Researcher: This site is a stretch of beta strands where leucines lie among charged and polar side chains, so a binder has to cover greasy patches while satisfying hydrogen-bonding groups. The target is elongation factor 1-beta from a Thermoproteota archaeon, and the binder is a nanobody, each numbered sequentially along its chain.

Target: MGSVLMEIRVLLEVETDHEKVLESIRDSLSVSNAELLDFNKVPIAFGIEALNLLIRAPEEEEITTKVLDGIKNVEGVSSVEIGRTSRM

Starting nanobody: QVQLVESGGGSVQAGGSLRLSCAASGNIADTYTVGWFRQAPGKEREGVAALIPKYDATYYADSVKGRFTVSLDNAKNTVYLQMNSLKPEDTALYYCAAVRLGGGIPLLEPENYAYWGQGTQVTVSA

Predicted complex (target, then binder):
Amino acid sequence: MGSVLMEIRVLLEVETDHEKVLESIRDSLSVSNAELLDFNKVPIAFGIEALNLLIRAPEEEEITTKVLDGIKNVEGVSSVEIGRTSRM
Amino acid sequence: QVQLVESGGGSVQAGGSLRLSCAASGNIADTYTVGWFRQAPGKEREGVAALIPKYDATYYADSVKGRFTVSLDNAKNTVYLQMNSLKPEDTALYYCAAVRLGGGIPLLEPENYAYWGQGTQVTVSA
Repeated sequence: MGSVLMEIRVLLEVETDHEKVLESIRDSLSVSNAELLDFNKVPIAFGIEALNLLIRAPEEEEITTKVLDGIKNVEGVSSVEIGRTSRM
Repeated sequence: QVQLVESGGGSVQAGGSLRLSCAASGNIADTYTVGWFRQAPGKEREGVAALIPKYDATYYADSVKGRFTVSLDNAKNTVYLQMNSLKPEDTALYYCAAVRLGGGIPLLEPENYAYWGQGTQVTVSA
């Protein structure tokens, strides 16, 4: 069974505690048997930050949609954008 | 601080293979992401492949997927780029680069990398 590597960009709501968001993202990912490998945080505008995520997930039908939907539902997330993906 | 030295470049006909080496002066296996980049004349430097040894994770640009393989020999502290089925459009100056974990996301963006080698030329003739 193969894996897929996903780069995902998450915009945070104003004045959001990114550590709490990351904890919730990890919980959401575990439901899909996915794993947050690494991340960084970047400023976008006054009071608005983004998280760049590197996620490893099983190569399964609709895995990208499941991962994105899970992250979109996390409190403090204003938007989610998928970047590059690559099979491992 | 890490120093990187590439080697293994050369000239080859289309369809051929080359293996590039990136020797590192320090231990890269546990705390670094390593990327391979290339720059053809008149073009911007572009990401080719990345390796995150800590997670045994590899990542490839679509243009090279299936043809190129990145790997680490931890004993020699050397990263390799195996390039198979080479095409003329692969002609470029190839660089290895490294950055501490967290810093290299997105993985194929040159501006995210802190340490760079001098580059090794790969020329693929039709």

Modeller: All structures and outcomes here are predictions, with no measured affinities behind them. Each round edits the baseline, the best design so far.

Researcher: What does L107W do in the binder's CDR3 loop?

Modeller: It is predicted to be severely damaging. Leu107 packs against target Leu54 and makes a backbone hydrogen bond to target Glu7. With tryptophan, no reliable binding pose emerges, perhaps because the large ring cannot fit there.

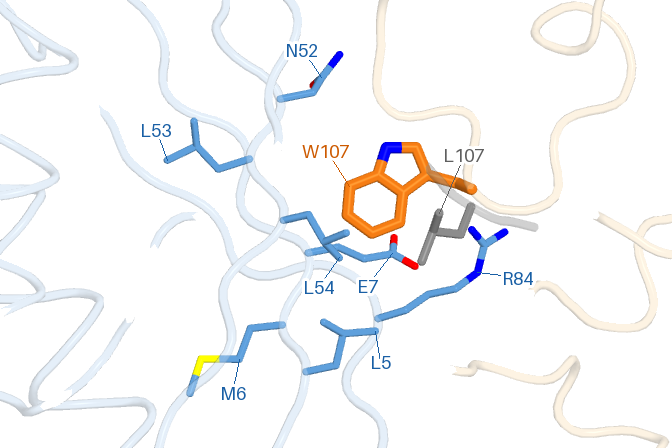
L107W near target Glu7 and Leu54, with the old side chain gray, the new one orange and target residues blue. Here and below, any dashes link polar atoms that lie close in one sampled model; the text goes by what most predictions agree on, which may be fewer bonds.

Researcher: And G103R, in the same loop?

Modeller: Predicted binding is stronger, so this becomes the baseline. Gly103 has no steady contact, and arginine only grazes target Asp38 and Asn40. Binder Ile105 gains a backbone hydrogen bond to target Asn52, while binder Gly102 loses one to Asn40. The benefit may come from the loop settling differently.

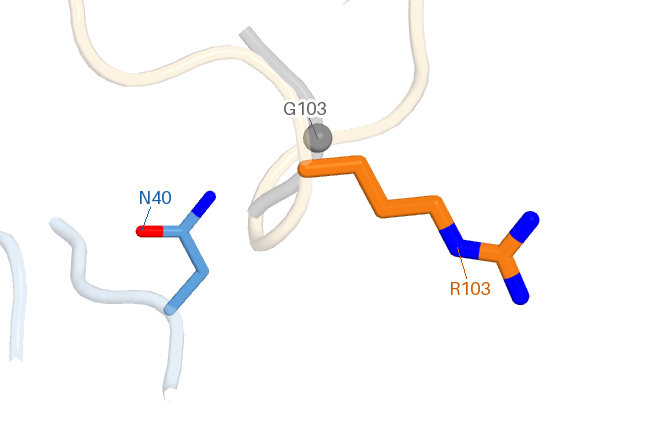
G103R beside target Asn40.

Researcher: What about G102S/L107I, both in CDR3?

Modeller: The pair is expected to hurt badly. Ser102 keeps glycine's backbone bond to target Asp38 and adds hydrogen bonds to Asp38 and Asn40. Ile107 still bonds to target Glu7 but loses the packing on Leu54. That lost hydrophobic contact could matter, though neither edit can be blamed individually.

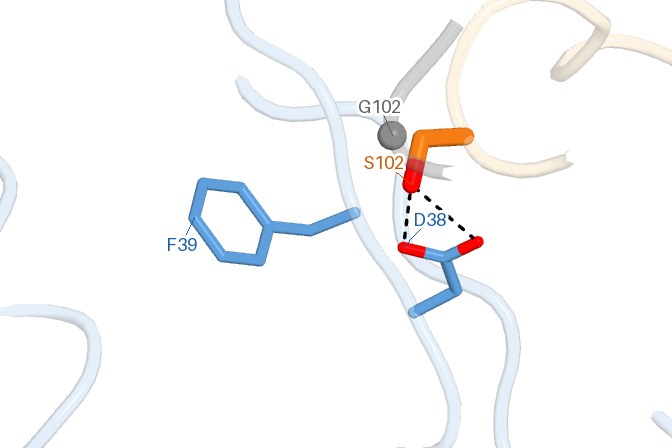
G102S with target Asp38 and Phe39.

Researcher: How does I105R/L108F fare, again in CDR3?

Modeller: It underperforms in silico by a wide margin. In the baseline, Ile105 nestles against target Asp38, Phe39, Asn52, Leu53 and Leu54, and Leu108 rests on target Arg84. The edited design has no dependable pose. Putting a charge into that partly hydrophobic seat is a plausible cause, but the phenylalanine may contribute.

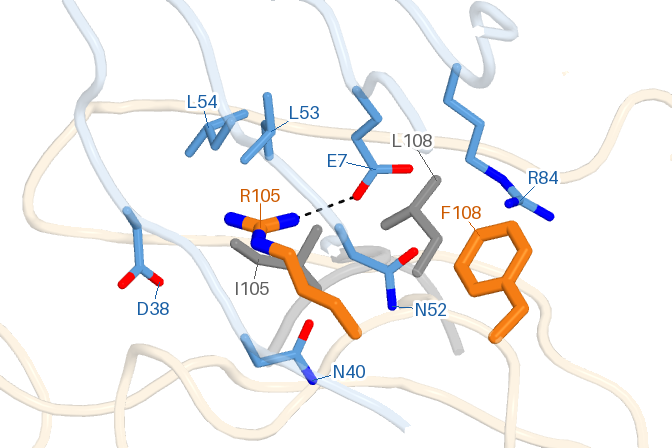
I105R/L108F with target residues including Asn52, Leu54 and Arg84.

Researcher: What happens with I52F in CDR2?

Modeller: The predicted effect is strongly negative. Binder Ile52 only brushes target Leu54, whereas phenylalanine packs against both Leu54 and Asp38. The added contact does not explain the loss, although the ring might crowd a patch that CDR3 also uses.

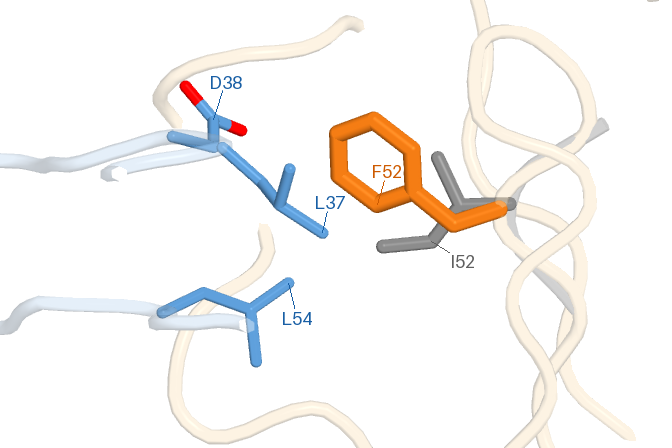
I52F near target Leu37, Asp38 and Leu54.

Researcher: And Y55H, also in CDR2?

Modeller: It is predicted to be advantageous and joins G103R in the baseline. Like tyrosine, histidine packs on target Leu37, hydrogen-bonds to that residue's backbone, and uses its own backbone to bond to target Arg56. These unchanged contacts leave the gain unexplained.

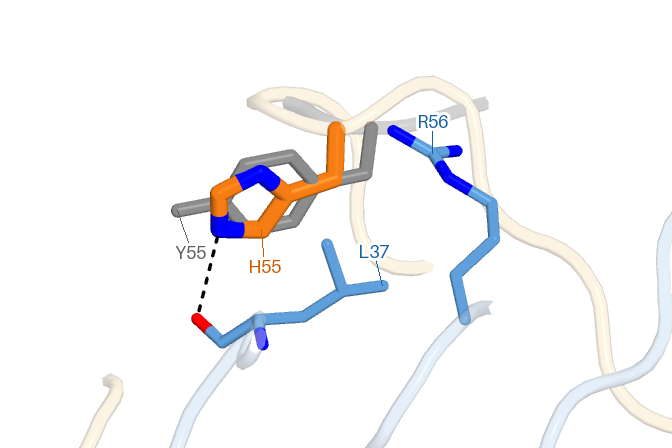
Y55H beside target Leu37 and Arg56.

Researcher: Back in CDR3, what does L108I do?

Modeller: Predicted binding is weaker. Isoleucine packs on target Arg84, which leucine only skims in this baseline. Binder Glu109 gains a salt bridge to Arg84, and Gly102 regains its bond to target Asn40. However, binder Ile105 loses its Asn52 bond and Leu53 packing, and binder Tyr59 leaves target Leu5. Those losses seem to outweigh the gains.

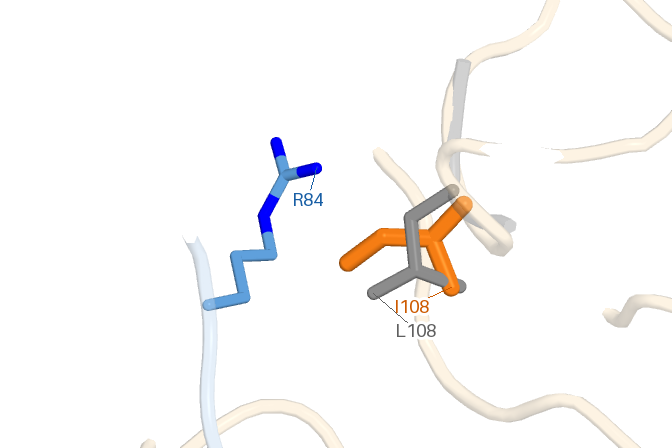
L108I beside target Arg84.

Researcher: What about G102T alone?

Modeller: It is expected to hurt substantially. Threonine packs on target Asp38 and trades glycine's backbone bond to that residue for one to Asn40. Binder Tyr59 and Leu108 gain some packing, but Leu101 leaves Asp38, and Ile105 loses its hold on target Asn52 and Leu53's surface. Taken with the serine design, this suggests the loop needs glycine's small size or flexibility here.

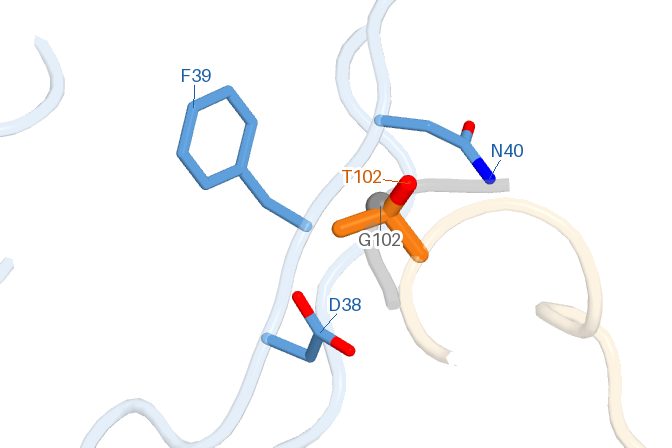
G102T with target Asp38, Phe39 and Asn40.

Researcher: How does I105V compare?

Modeller: It is predicted to be tolerated, with no clear gain, so isoleucine stays. Valine loses target Phe39 but keeps the other packing and the backbone bonds to Asn40 and Asn52, while binder Pro106 now packs on Asn52. Both side chains are hydrophobic and beta-branched, which probably supports the same backbone shape.

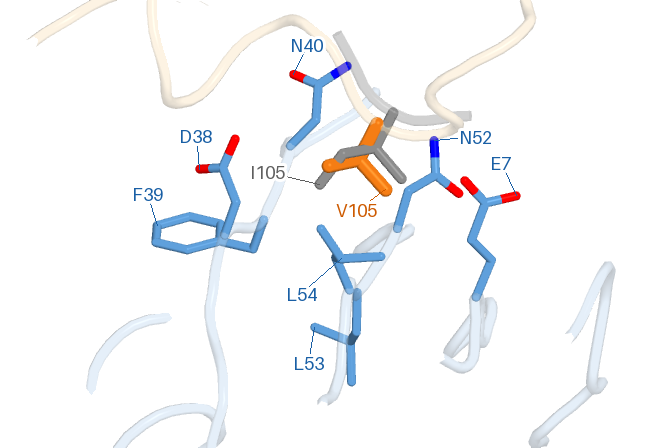
I105V among target Phe39, Asn40, Asn52 and Leu54.

Researcher: And Y59R/I105M, spanning CDR2 and CDR3?

Modeller: Together they underperform heavily in silico. Tyr59 lies across target Leu5, Glu7, Arg84 and Ser86, bonding to the Arg84 backbone. Arginine gives up that bond but forms a salt bridge with Glu7 and hydrogen bonds to Leu5 and Ser86. Unbranched Met105 packs on target Asn40 but loses Leu53 and all contact with Asn52. That may be the cost, though the edits cannot be separated.

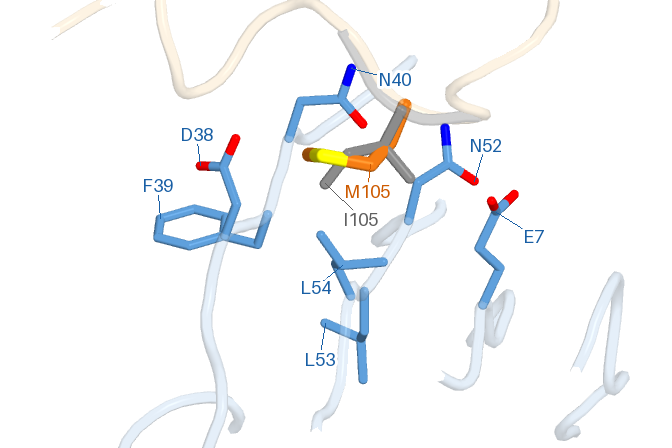
I105M among target Asn40, Asn52, Leu53 and Leu54.

Researcher: What does L101F do in CDR3?

Modeller: Predicted binding is much weaker. Both leucine and phenylalanine pack on target Asp38, so the contacts offer no explanation. The rigid ring may simply suit the loop less well.

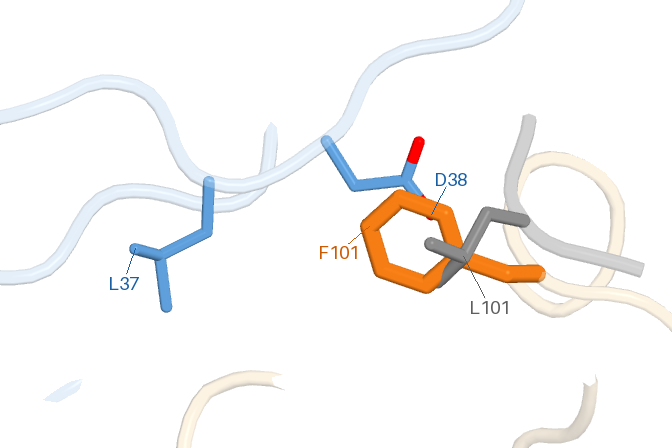
L101F near target Leu37 and Asp38.

Researcher: What about T33I/Y59V, in CDR1 and CDR2?

Modeller: This pair outperforms the baseline in silico, and both edits are carried forward. Ile33 lightly touches target Asp38, where threonine has no steady contact. Val59 gives up tyrosine's packing and hydrogen bond, only brushing target Leu5, Arg84 and Ser86, while binder Leu108 packs on Arg84. Tyrosine's broad contact appears dispensable, but neither edit can take the credit alone.

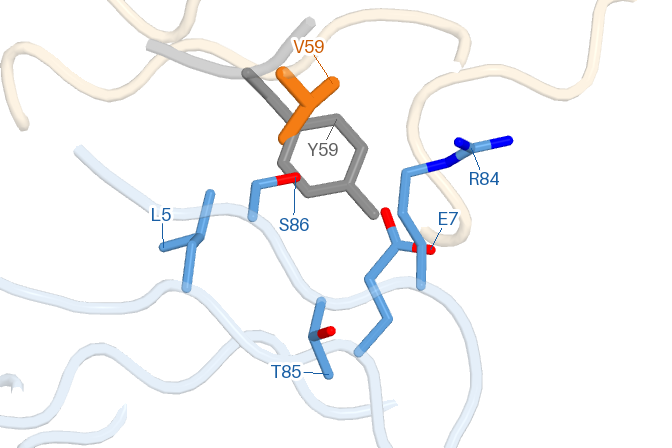
Y59V with target Leu5, Glu7, Arg84 and Ser86.

Researcher: Returning to CDR2, how does H55F fare?

Modeller: The predicted effect is neutral, and histidine stays. Phenylalanine keeps the packing on target Leu37 and the backbone bond to Arg56, but its ring cannot hydrogen-bond to the Leu37 backbone. That bond therefore looks optional.

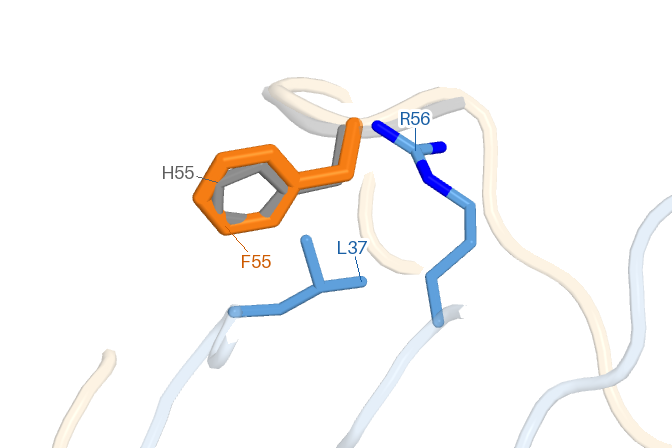
H55F beside target Leu37 and Arg56.

Researcher: And I33S/P106L, in CDR1 and CDR3?

Modeller: The combination is predicted to be very damaging. Ser33 loses the light contact with target Asp38. Leu106 packs on target Glu7, whereas proline only grazes Glu7 and Asn52. Despite some new packing elsewhere, binder Ala57 leaves target Leu5, and Ile105 loses its backbone bonds to Asn40 and Asn52. Proline may brace that backbone, though the serine could also matter.

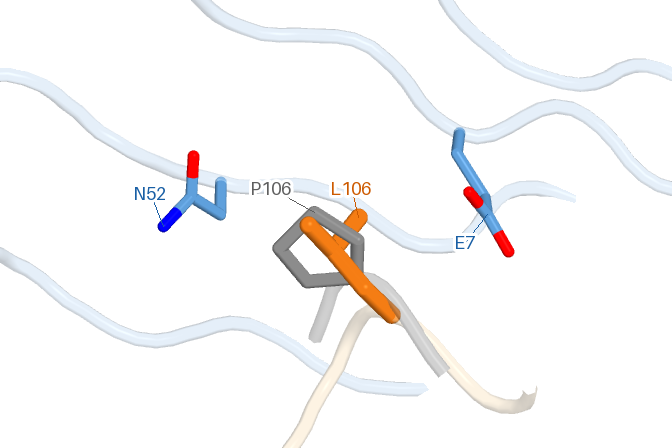
P106L near target Glu7 and Asn52.

Researcher: What does T58N do in CDR2?

Modeller: Predicted binding is essentially unchanged, so threonine stays. It skims target Leu5, Ser86 and Met88, and asparagine skims only Leu5 and Met88. Such a peripheral position probably has little at stake.

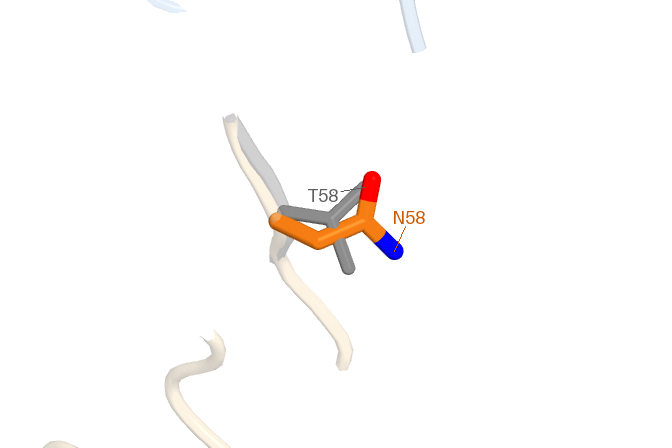
T58N, with no target residue close enough to be drawn.

Researcher: How about P106Y alone?

Modeller: The predicted effect is sharply negative. Tyrosine packs on target Glu7 and Asn52 and hydrogen-bonds to Asn52, and binder Val59 gains packing on target Ser86. Yet Ile105 again loses its backbone bonds to Asn40 and Asn52. Both proline replacements share that loss, which suggests that proline's constrained ring positions its neighbour.

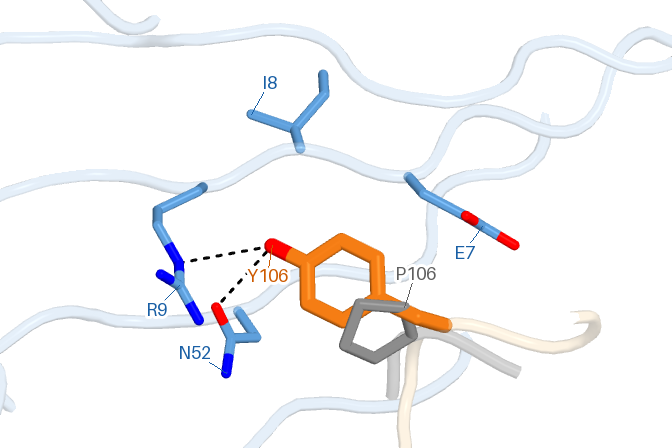
P106Y near target Glu7, Arg9 and Asn52.

Researcher: Which design comes out best overall?

Modeller: The one carrying T33I/Y55H/Y59V/G103R. Its predicted binding is far stronger than the starting design's, and its interface is modelled with confidence.

Best design: QVQLVESGGGSVQAGGSLRLSCAASGNIADTYIVGWFRQAPGKEREGVAALIPKHDATVYADSVKGRFTVSLDNAKNTVYLQMNSLKPEDTALYYCAAVRLGRGIPLLEPENYAYWGQGTQVTVSA

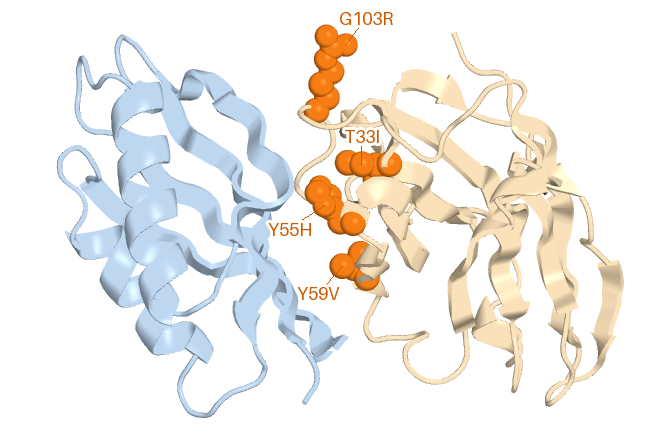
The whole final complex, with the target pale blue, the binder pale orange and side chains that differ from the start as orange spheres.

Researcher: So what does this target want from a binder?

Modeller: The predictions favor a CDR3 that hydrogen-bonds through its backbone: Gly102 to target Asp38, Ile105 to Asn40 and Asn52, and Leu107 to Glu7. They favor isoleucine or valine at binder position 105, with Gly102 and Pro106 apparently shaping the loop and arginine preferred to glycine at 103. Leucines at 101, 107 and 108 cover target Asp38, Leu54 and Arg84, respectively.

Outside CDR3, they favor histidine or phenylalanine at 55 against target Leu37, and Ile33 together with Val59. Binder Ala57 packs on target Leu5 and Met88, and framework Tyr60 bonds through its backbone to Arg84, though neither is varied here.

They argue against bulky aromatics at binder positions 52, 101, 106 and 107, and against replacing Gly102. Extra contacts, even salt bridges, do not pay off in these predictions when Ile105 loses its backbone bond to target Asn52.